Substitutions in an antibody Fv modelled against translation initiation factor IF-1

The target was translation initiation factor IF-1 from a Verrucomicrobiota bacterium.

Target sequence: MSREDAIKVEGLIVEVLKANLFRVELANRHRLVAHVAAKARSTQLRFSPGDKVTVEMSPYDLSKGRITAEKSF

Starting Fv, with heavy (H:) and light (L:) chains each numbered sequentially: VH: EVQLVQSGAEVKKPGESLRISCKGSGYTFGWHRIEWVRQMPGKGLEWMGDIRALFSYINYSPSFQGHVTISADKSISTAYLQWSSLKASDTAMYYCARGDGDIGSPFEYWGQGTLVTVSS VL: DIVMTQTPLSLPVTPGEPASISCKSSQSLLDDDMDIDDLTWYLQKPGQSPQLLIYWASYLASGVPDRFSGSGSGTDFTLKISRVEAEDVGVYYCQNGLSRLPTFGQGTKLEIK

Backbone model:
């Protein structure tokens, strides 16, 4: 499936909402709700408040994001 | 601290044009959607459409497509709802709201409403 | 479009008694990625703008008293007030938050009888 317009940004996990669902704060102080991508869940990565993560967002819905396993350089 | 302040009540005649406004403060205006909601006298809430000013993305409810125009001016943190030719059936309360906050889709903040009265 | 159907449309109650409002959606509101039901409840008190009460079917918004609760999943949702107080009068709306077209239910007018 194509993800042609995804925005990739770095953010900071500020709250655990439930298993695999987190509130993330971006550098511009915007907060969004991010879920852990299926691929990232299969790698058994753990996420906690204070972790820096890469979040994929659609420009059509900036309130939601997807945390991926990809490292950001 | 987030506030949405709408323009004042309007009394108009059929056929006249009108633009009402919603000014956002306390946040980065263009980042979040502004939603428009109609409430006809004695009736429920109807979503009309929204705008994300950052990208100039505008969505309309099928019921309102072609009947109103939604726009924004980021430089003054203001969204607009506009009619080119009002009808008596446009008499209603109009709310703006901010929709895509940090809890997702809910309309977390609402303006005070703008009452539009269109009478023949 | 996701159609939201509320029952009852009018709900007269005696202060201190419980109240229950049903909201049914024409399609599941489960967000598979977030594992939440994207159903929102608002209260519009007389003469006021709507205010957020409950989001994700069961999460109370900030400042909402704990006599309010939300439950349900998929297509069937319920708002409950354990003991109705005079300030709870108004019109309650459910809203679909899942689709690009955020439709409202018809509203339930809660009144003191």
């Amino acid at each position: 499936m194509s993800r042609e317009d995804a925005i990739k940004v770095e953010g900071l996990i500020v709250e655990v909402l439930k298993a695999n669902l987190f509130r993330v704060e971006l550098a511009n102080r915007h907060r969004l709700v991010a879920h852990v991508a299926a691929k990232a869940r299969s790698t058994q990565l753990r996420f906690s408040p204070g972790d820096k993560v890469t979040v994929e967002m659609s420009p059509y819905d900036l309130s939601k994001g997807r945390i991926t396993a990809e490292k950001s350089f | 601290e987030v506030q949405l302040v709408q323009s004042g009540a309007e009394v108009k005649k059929p056929g006249e044009s009108l633009r009402i406004s919603c000014k956002g403060s306390g946040y980065t205006f263009g980042w979040h959607r502004i939603e428009w909601v109609r409430q006809m006298p004695g009736k429920g809430l109807e979503w009309m459409g929204d705008i994300r000013a950052l990208f100039s993305y505008i969505n309309y409810s099928p019921s309102f497509q072609g009947h109103v125009t939604i726009s924004a001016d980021k430089s003054i943190s203001t969204a607009y709802l506009q009619w080119s030719s009002l009808k008596a059936s446009d008499t209603a309360m109009y709310y703006c709201a901010r929709g895509d906050g940090d809890i997702g889709s809910p309309f977390e903040y609402w303006g005070q409403g703008t009452l539009v009265t269109v009478s023949s | 479009d996701i159609v939201m159907t509320q029952t009852p449309l009018s709900l007269p109650v005696t202060p201190g008694e419980p109240a229950s409002i049903s909201c049914k959606s024409s399609q599941s509101l489960l967000d598979d990625d977030m594992d939440i039901d994207d159903l929102t409840w608002y209260l519009q008190k007389p003469g006021q703008s709507p205010q957020l009460l409950i989001y994700w079917a069961s999460y109370l918004a900030s400042g909402v008293p704990d006599r309010f609760s939300g439950s349900g999943s998929g297509t069937d949702f319920t708002l409950k007030i354990s003991r109705v107080e005079a300030e709870d009068v108004g019109v309650y709306y459910c809203q679909n938050g899942l689709s690009r077209l955020p439709t409202f239910g018809q509203g339930t007018k809660l009144e003191i009888k």

All structures and binding changes described here were computed predictions, not measurements.

1. The substitution H:Asp102→Ser removed a negative charge from CDR-H3. The starting design, which served as the first template, could not be placed reliably on the target, so the aspartate had no assignable contacts. Swapping in serine was predicted to leave the Fv about as good a binder as before, and the template was kept. H:Ser102 formed a backbone hydrogen bond to the target's Arg23, which brought no clear advantage.

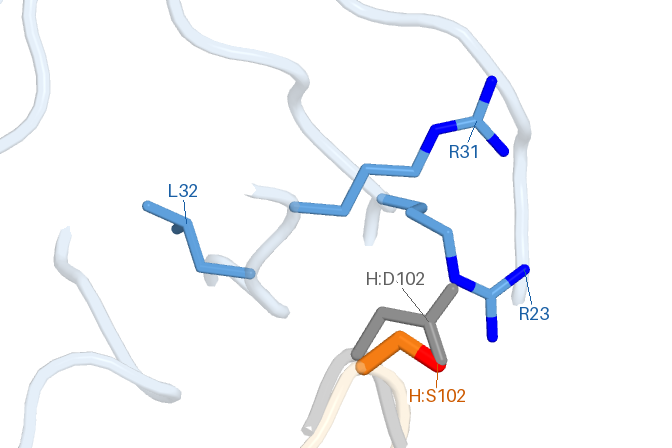
H:Asp102→Ser, with the old side chain in gray, the new one in orange and target residues Arg23, Arg31 and Leu32 in blue. Only one of the repeated predictions is pictured each time, with dashes for its possible hydrogen bonds; the description keeps to bonds found in a majority of the models.

2. L:Met34→Ile replaced a flexible CDR-L1 side chain, whose partners were likewise undefined, with a β-branched one. Following this substitution, the target was predicted to be bound less well than by the template, and methionine stayed. The variant also lacked a dependable binding mode, so no contact could explain the decline.

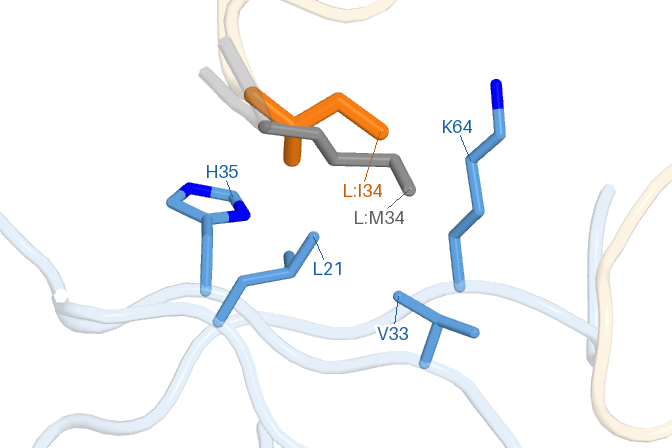
L:Met34→Ile, shown with target residues Leu21, Val33, His35 and Lys64.

3. H:Asp100→Gly removed an acidic side chain from CDR-H3, again with no established contacts. Predicted affinity increased, and this variant became the template. The Fv now took a defined position on the target, although H:Gly100 itself only grazed the target's Ser63. The benefit was therefore probably indirect: glycine may have relieved crowding or allowed the loop a conformation that aspartate disfavored.

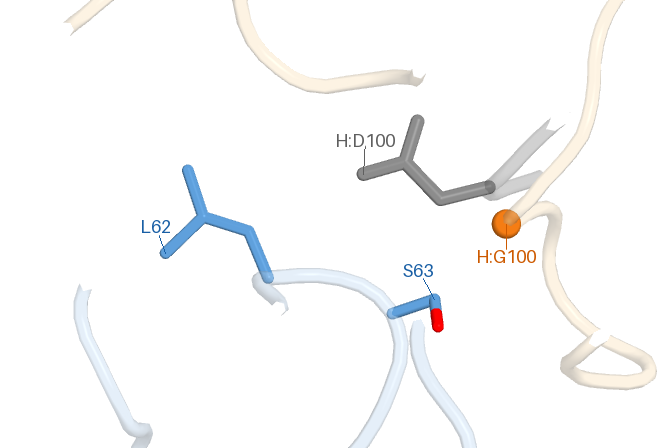
H:Asp100→Gly, shown with target residues Leu62 and Ser63.

4. H:Trp31→Ser and L:Trp56→Phe were made together. In CDR-H1, H:Trp31 had rested against the target's Leu26, His30 and Leu62, while in CDR-L2, L:Trp56 had covered Leu17, Leu21 and Val33. Swapping in the pair was predicted to leave a much weaker binder, and both tryptophans were retained. The variant could no longer be positioned with confidence. Smaller side chains probably covered these largely hydrophobic patches less well, but the loss could not be apportioned between the two sites.

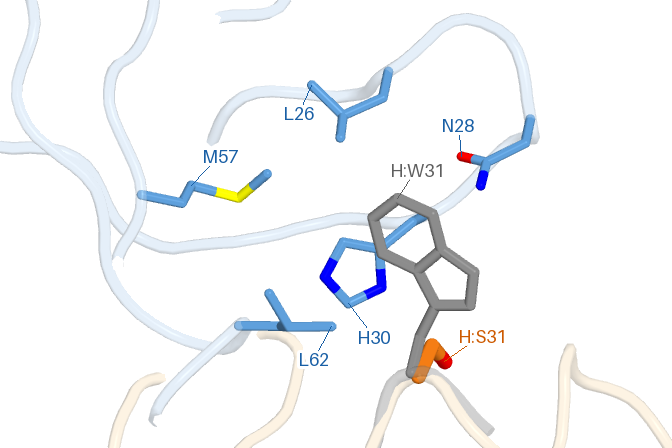
H:Trp31→Ser, shown with target residues Leu26, Asn28, His30, Met57 and Leu62.

5. L:Met34→Phe and L:Asp35→Ile altered adjacent CDR-L1 residues. In the template, the methionine lay against the target's Leu21, Val33 and Lys64, and the aspartate held Lys18 through a salt bridge and a backbone hydrogen bond. Following these substitutions, the target was predicted to be bound far less well, and neither was kept. No reliable complex emerged. Isoleucine could not pair with the lysine's charge, and a rigid ring may have fitted poorly in the methionine's place; either or both could have been responsible.

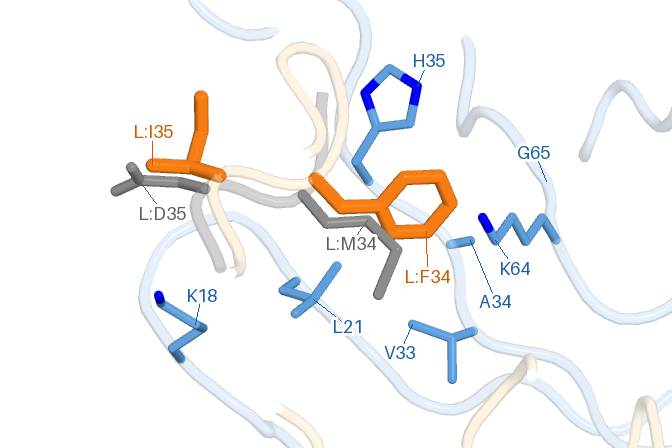
L:Met34→Phe and L:Asp35→Ile, shown with target residues including Lys18, Leu21, Val33 and Lys64.

6. L:Met34→Leu changed only the residue that met the target's Leu21, Val33 and Lys64, keeping its approximate size and nonpolar character. Computed affinity decreased relative to the template, which was retained, and the binding mode became uncertain. Since isoleucine had also fared worse in the starting design, hydrophobicity alone seemed insufficient here. The site probably favored the reach and flexibility of methionine's unbranched chain.

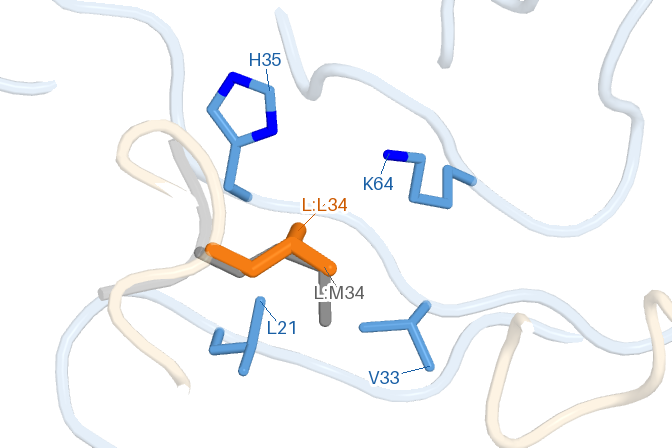
L:Met34→Leu, shown with target residues Leu21, Val33, His35 and Lys64.

7. H:Tyr57→Ser shortened a CDR-H2 residue that had packed against Pro59 and Tyr60 in a target loop. Swapping in serine was predicted to weaken the binder greatly, so tyrosine stayed. The model found no convincing placement for the variant. Aromatic rings pack well against proline and against one another, and serine, though it kept a hydroxyl, presumably offered too little surface to do the same.

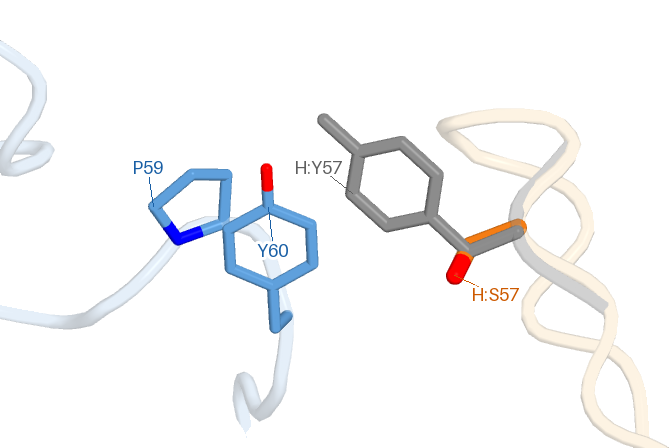
H:Tyr57→Ser, overlaid on the template complex with target residues Pro59 and Tyr60.

8. H:Gly100→Ser added a small side chain where glycine had only brushed the target's Ser63. Following this substitution, modelled binding was poorer than the template's, and glycine was kept. The serine made similarly slight contact with Ser63, while elsewhere H:Arg52 gained packing and a salt bridge with the target's Asp61. These contacts did not account for the decline. With both aspartate and serine behind glycine, the position appeared to need glycine's small size or backbone freedom.

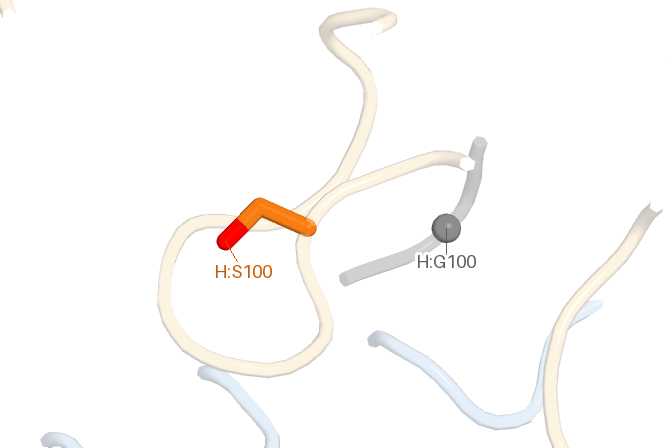
H:Gly100→Ser, with the template overlaid on the variant complex and no target residue near enough to be drawn.

9. H:Thr28→Ser removed a methyl group from a CDR-H1 residue that had no persistent contact with the target. Predicted affinity roughly matched that of the template, which remained unchanged. Serine likewise found no lasting partner, suggesting that the methyl group had contributed little in this complex.

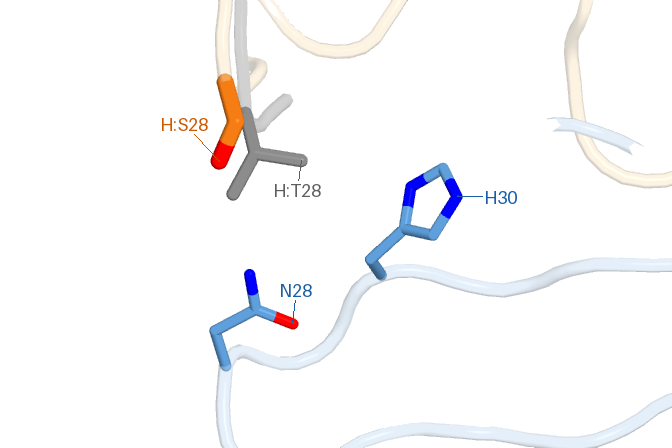
H:Thr28→Ser, shown with target residues Asn28 and His30.

10. H:Trp31→Tyr and H:Arg33→Tyr were combined in CDR-H1. The tryptophan had contacted the target's Leu26, His30 and Leu62, and the arginine had formed a salt bridge with Asp61. Swapping in the tyrosines was predicted to give a far weaker binder, and the pair was discarded. The complex was no longer well defined. A smaller ring at H:31 and the loss of charge at H:33 were both plausible causes, and neither was tested alone.

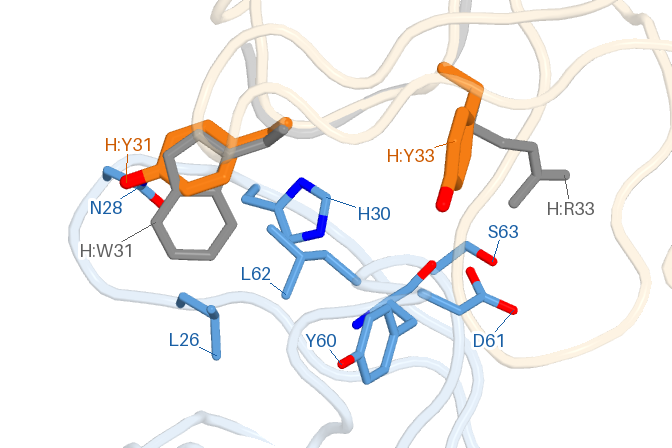
H:Trp31→Tyr and H:Arg33→Tyr, overlaid on the template complex with target residues including Leu26, His30, Asp61 and Leu62.

11. L:Asp31→Arg and L:Asp33→Gly replaced acidic residues in CDR-L1. L:Asp31 had been salt-bridged to the target's Lys64, and L:Asp33 had lain against His35. Following these substitutions, the target was predicted to be bound much less well, and both aspartates stayed. The variant had no trustworthy binding mode. Arginine would have set a positive charge near the lysine, and glycine left no side chain to meet the histidine, although their separate effects were unknown.

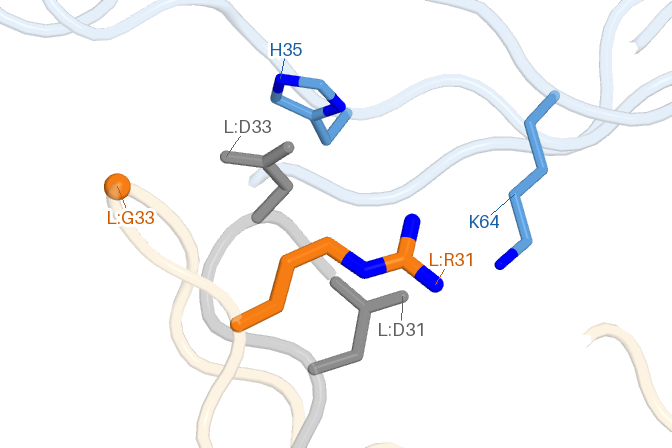
L:Asp31→Arg and L:Asp33→Gly, shown with target residues His35 and Lys64.

12. H:Tyr57→Glu put a carboxylate in place of the ring that lay on the target's Pro59 and Tyr60. Modelled affinity fell sharply relative to the template, and the substitution was dropped. As with serine, the Fv could not be placed securely. Glutamate's greater length did not help, which suggested that this patch required a broad, largely nonpolar face.

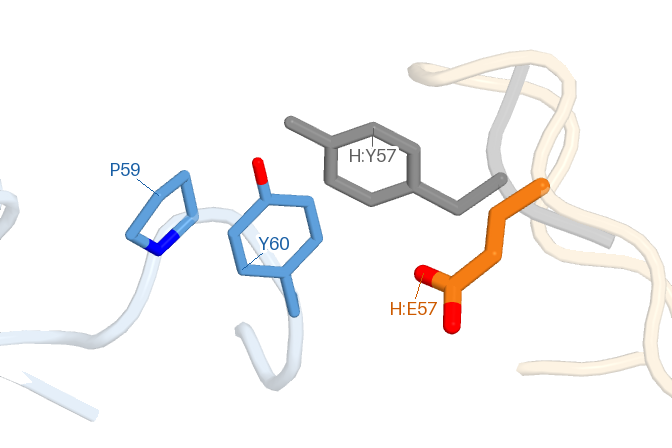
H:Tyr57→Glu, shown with target residues Pro59 and Tyr60.

13. H:Tyr57→Trp presented a larger ring system to the same target residues, Pro59 and Tyr60. Swapping in tryptophan was predicted to leave a weaker binder, though by less than serine or glutamate had, and tyrosine was again retained. H:Trp57 still packed against Tyr60 but no longer against Pro59. Aromatic character apparently preserved part of the interaction, while tyrosine's shape better suited both partners at once.

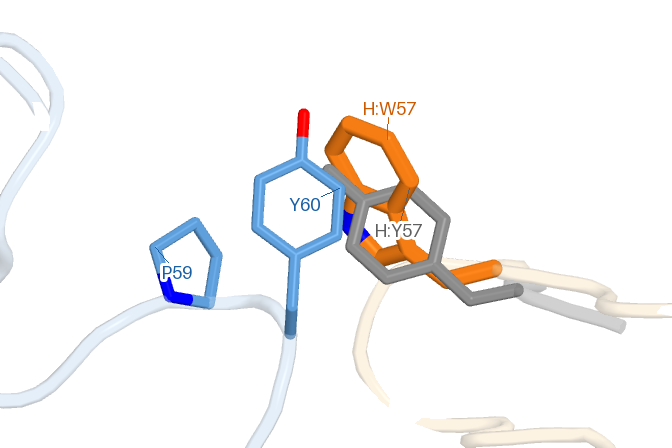
H:Tyr57→Trp, shown with target residues Pro59 and Tyr60.

14. L:Asp35→Tyr replaced the residue that engaged the target's Lys18 by both a salt bridge and a backbone hydrogen bond. Following this substitution, predicted binding was worse than the template's, and aspartate was kept. L:Tyr35 preserved the backbone bond but lost the salt bridge. The charge pair therefore seemed to matter in its own right, consistent with the poor result for the variant carrying isoleucine here.

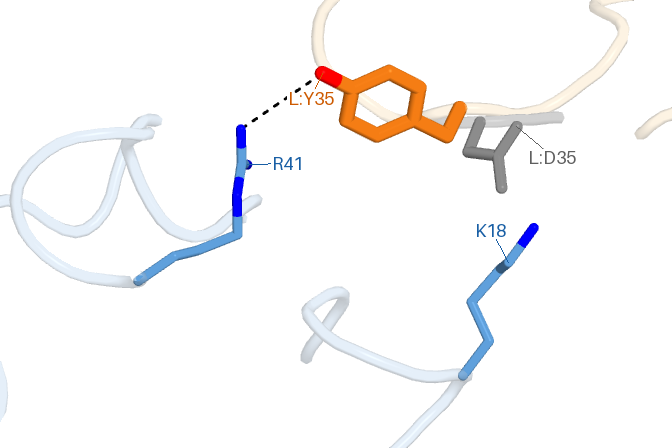
L:Asp35→Tyr, shown with target residues Lys18 and Arg41.

15. H:Arg52→Gln placed a shorter, neutral side chain in CDR-H2. The arginine had hydrogen-bonded to the backbone of the target's Pro59 and Tyr60 and packed against Tyr60 and Leu62. Predicted affinity increased greatly, and the variant became the template. H:Gln52 kept only the hydrogen bond to the Pro59 backbone, so the contacts alone did not explain the gain. Glutamine may have supplied that bond without the cost of accommodating a bulky, charged group against the loop.

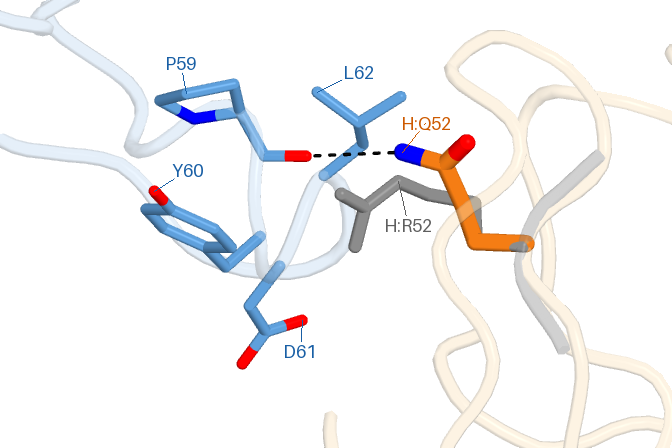
H:Arg52→Gln, shown with target residues Pro59, Tyr60, Asp61 and Leu62.

16. H:Pro106→Ala in CDR-H3 was combined with L:Ile36→Leu in CDR-L1. The proline had no sustained target contact, and the isoleucine had only skimmed the target's Lys18 and Leu21. Swapping in the pair was predicted to give a stronger binder, and both were carried forward. H:Ala106 also made no lasting contact, whereas L:Leu36 packed against Lys18 and Leu21. L:Met34 gained a backbone hydrogen bond to Lys18, and L:Trp56 lost its contact with Leu21. Leucine may have seated CDR-L1 more closely, or alanine may have relaxed CDR-H3; the variant did not distinguish these possibilities.

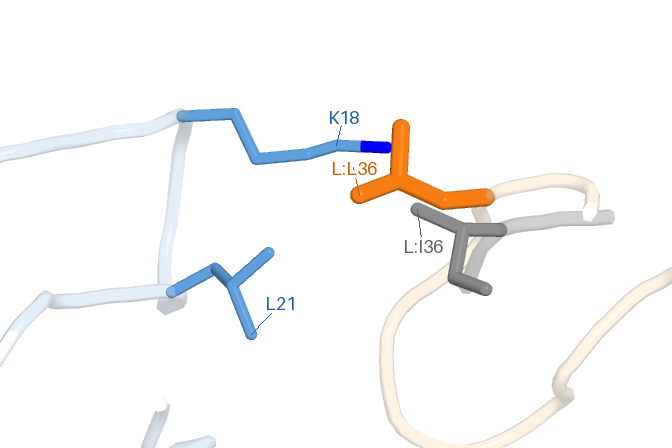
L:Ile36→Leu, shown with target residues Lys18 and Leu21.

The best design overall was variant 16, which carried H:Asp100→Gly, H:Arg52→Gln, H:Pro106→Ala and L:Ile36→Leu. It was predicted to bind far better than the starting Fv, although its modelled interface was only moderately certain.

Final sequence: VH: EVQLVQSGAEVKKPGESLRISCKGSGYTFGWHRIEWVRQMPGKGLEWMGDIQALFSYINYSPSFQGHVTISADKSISTAYLQWSSLKASDTAMYYCARGGGDIGSAFEYWGQGTLVTVSS VL: DIVMTQTPLSLPVTPGEPASISCKSSQSLLDDDMDLDDLTWYLQKPGQSPQLLIYWASYLASGVPDRFSGSGSGTDFTLKISRVEAEDVGVYYCQNGLSRLPTFGQGTKLEIK

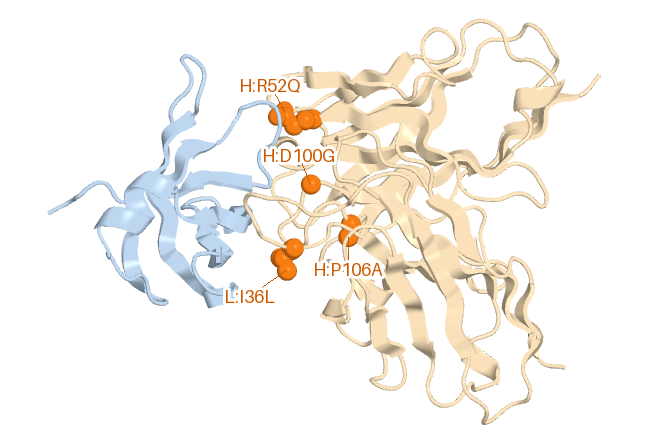
The final complex, with the target in pale blue, the Fv in pale orange and side chains differing from the start as orange spheres.

On the heavy chain, the predictions favored aromatic cover for the target's loop from Pro59 to Leu62 and the residues beside it. H:Tyr57 spanned Pro59 and Tyr60, and H:Trp31 met Leu26, His30 and Leu62. H:Phe55 and H:Leu54, which were never varied, added packing on Leu62, with the phenylalanine also reaching Ile7 and Pro59. The preferred polar partners were neutral H:Gln52 for the Pro59 backbone and positive H:Arg33 for Asp61. In CDR-H3, glycine was favored at H:100. H:Asp102 paired with the target's Arg23 in the final model, although serine had done about as well in the starting design.

On the light chain, the predictions favored acidic residues facing the target's lysines, L:Asp35 at Lys18 and L:Asp31 at Lys64, with L:Asp33 against His35. The hydrophobic strand surface of Leu17, Leu21 and Val33 was best served by flexible L:Met34, together with L:Leu36 and L:Trp56. Support for H:Trp31, H:Arg33, H:Ala106, L:Asp31, L:Asp33, L:Leu36 and L:Trp56 came only from paired substitutions and was correspondingly less certain.

The predictions disfavored branched replacements for L:Met34, loss of the charge at L:35, nonaromatic or oversized residues at H:57, arginine at H:52, and aspartate or even serine at H:100. Across these variants, they favored side chains that matched the local shape and charge, and additional contacts did not by themselves improve modelled binding.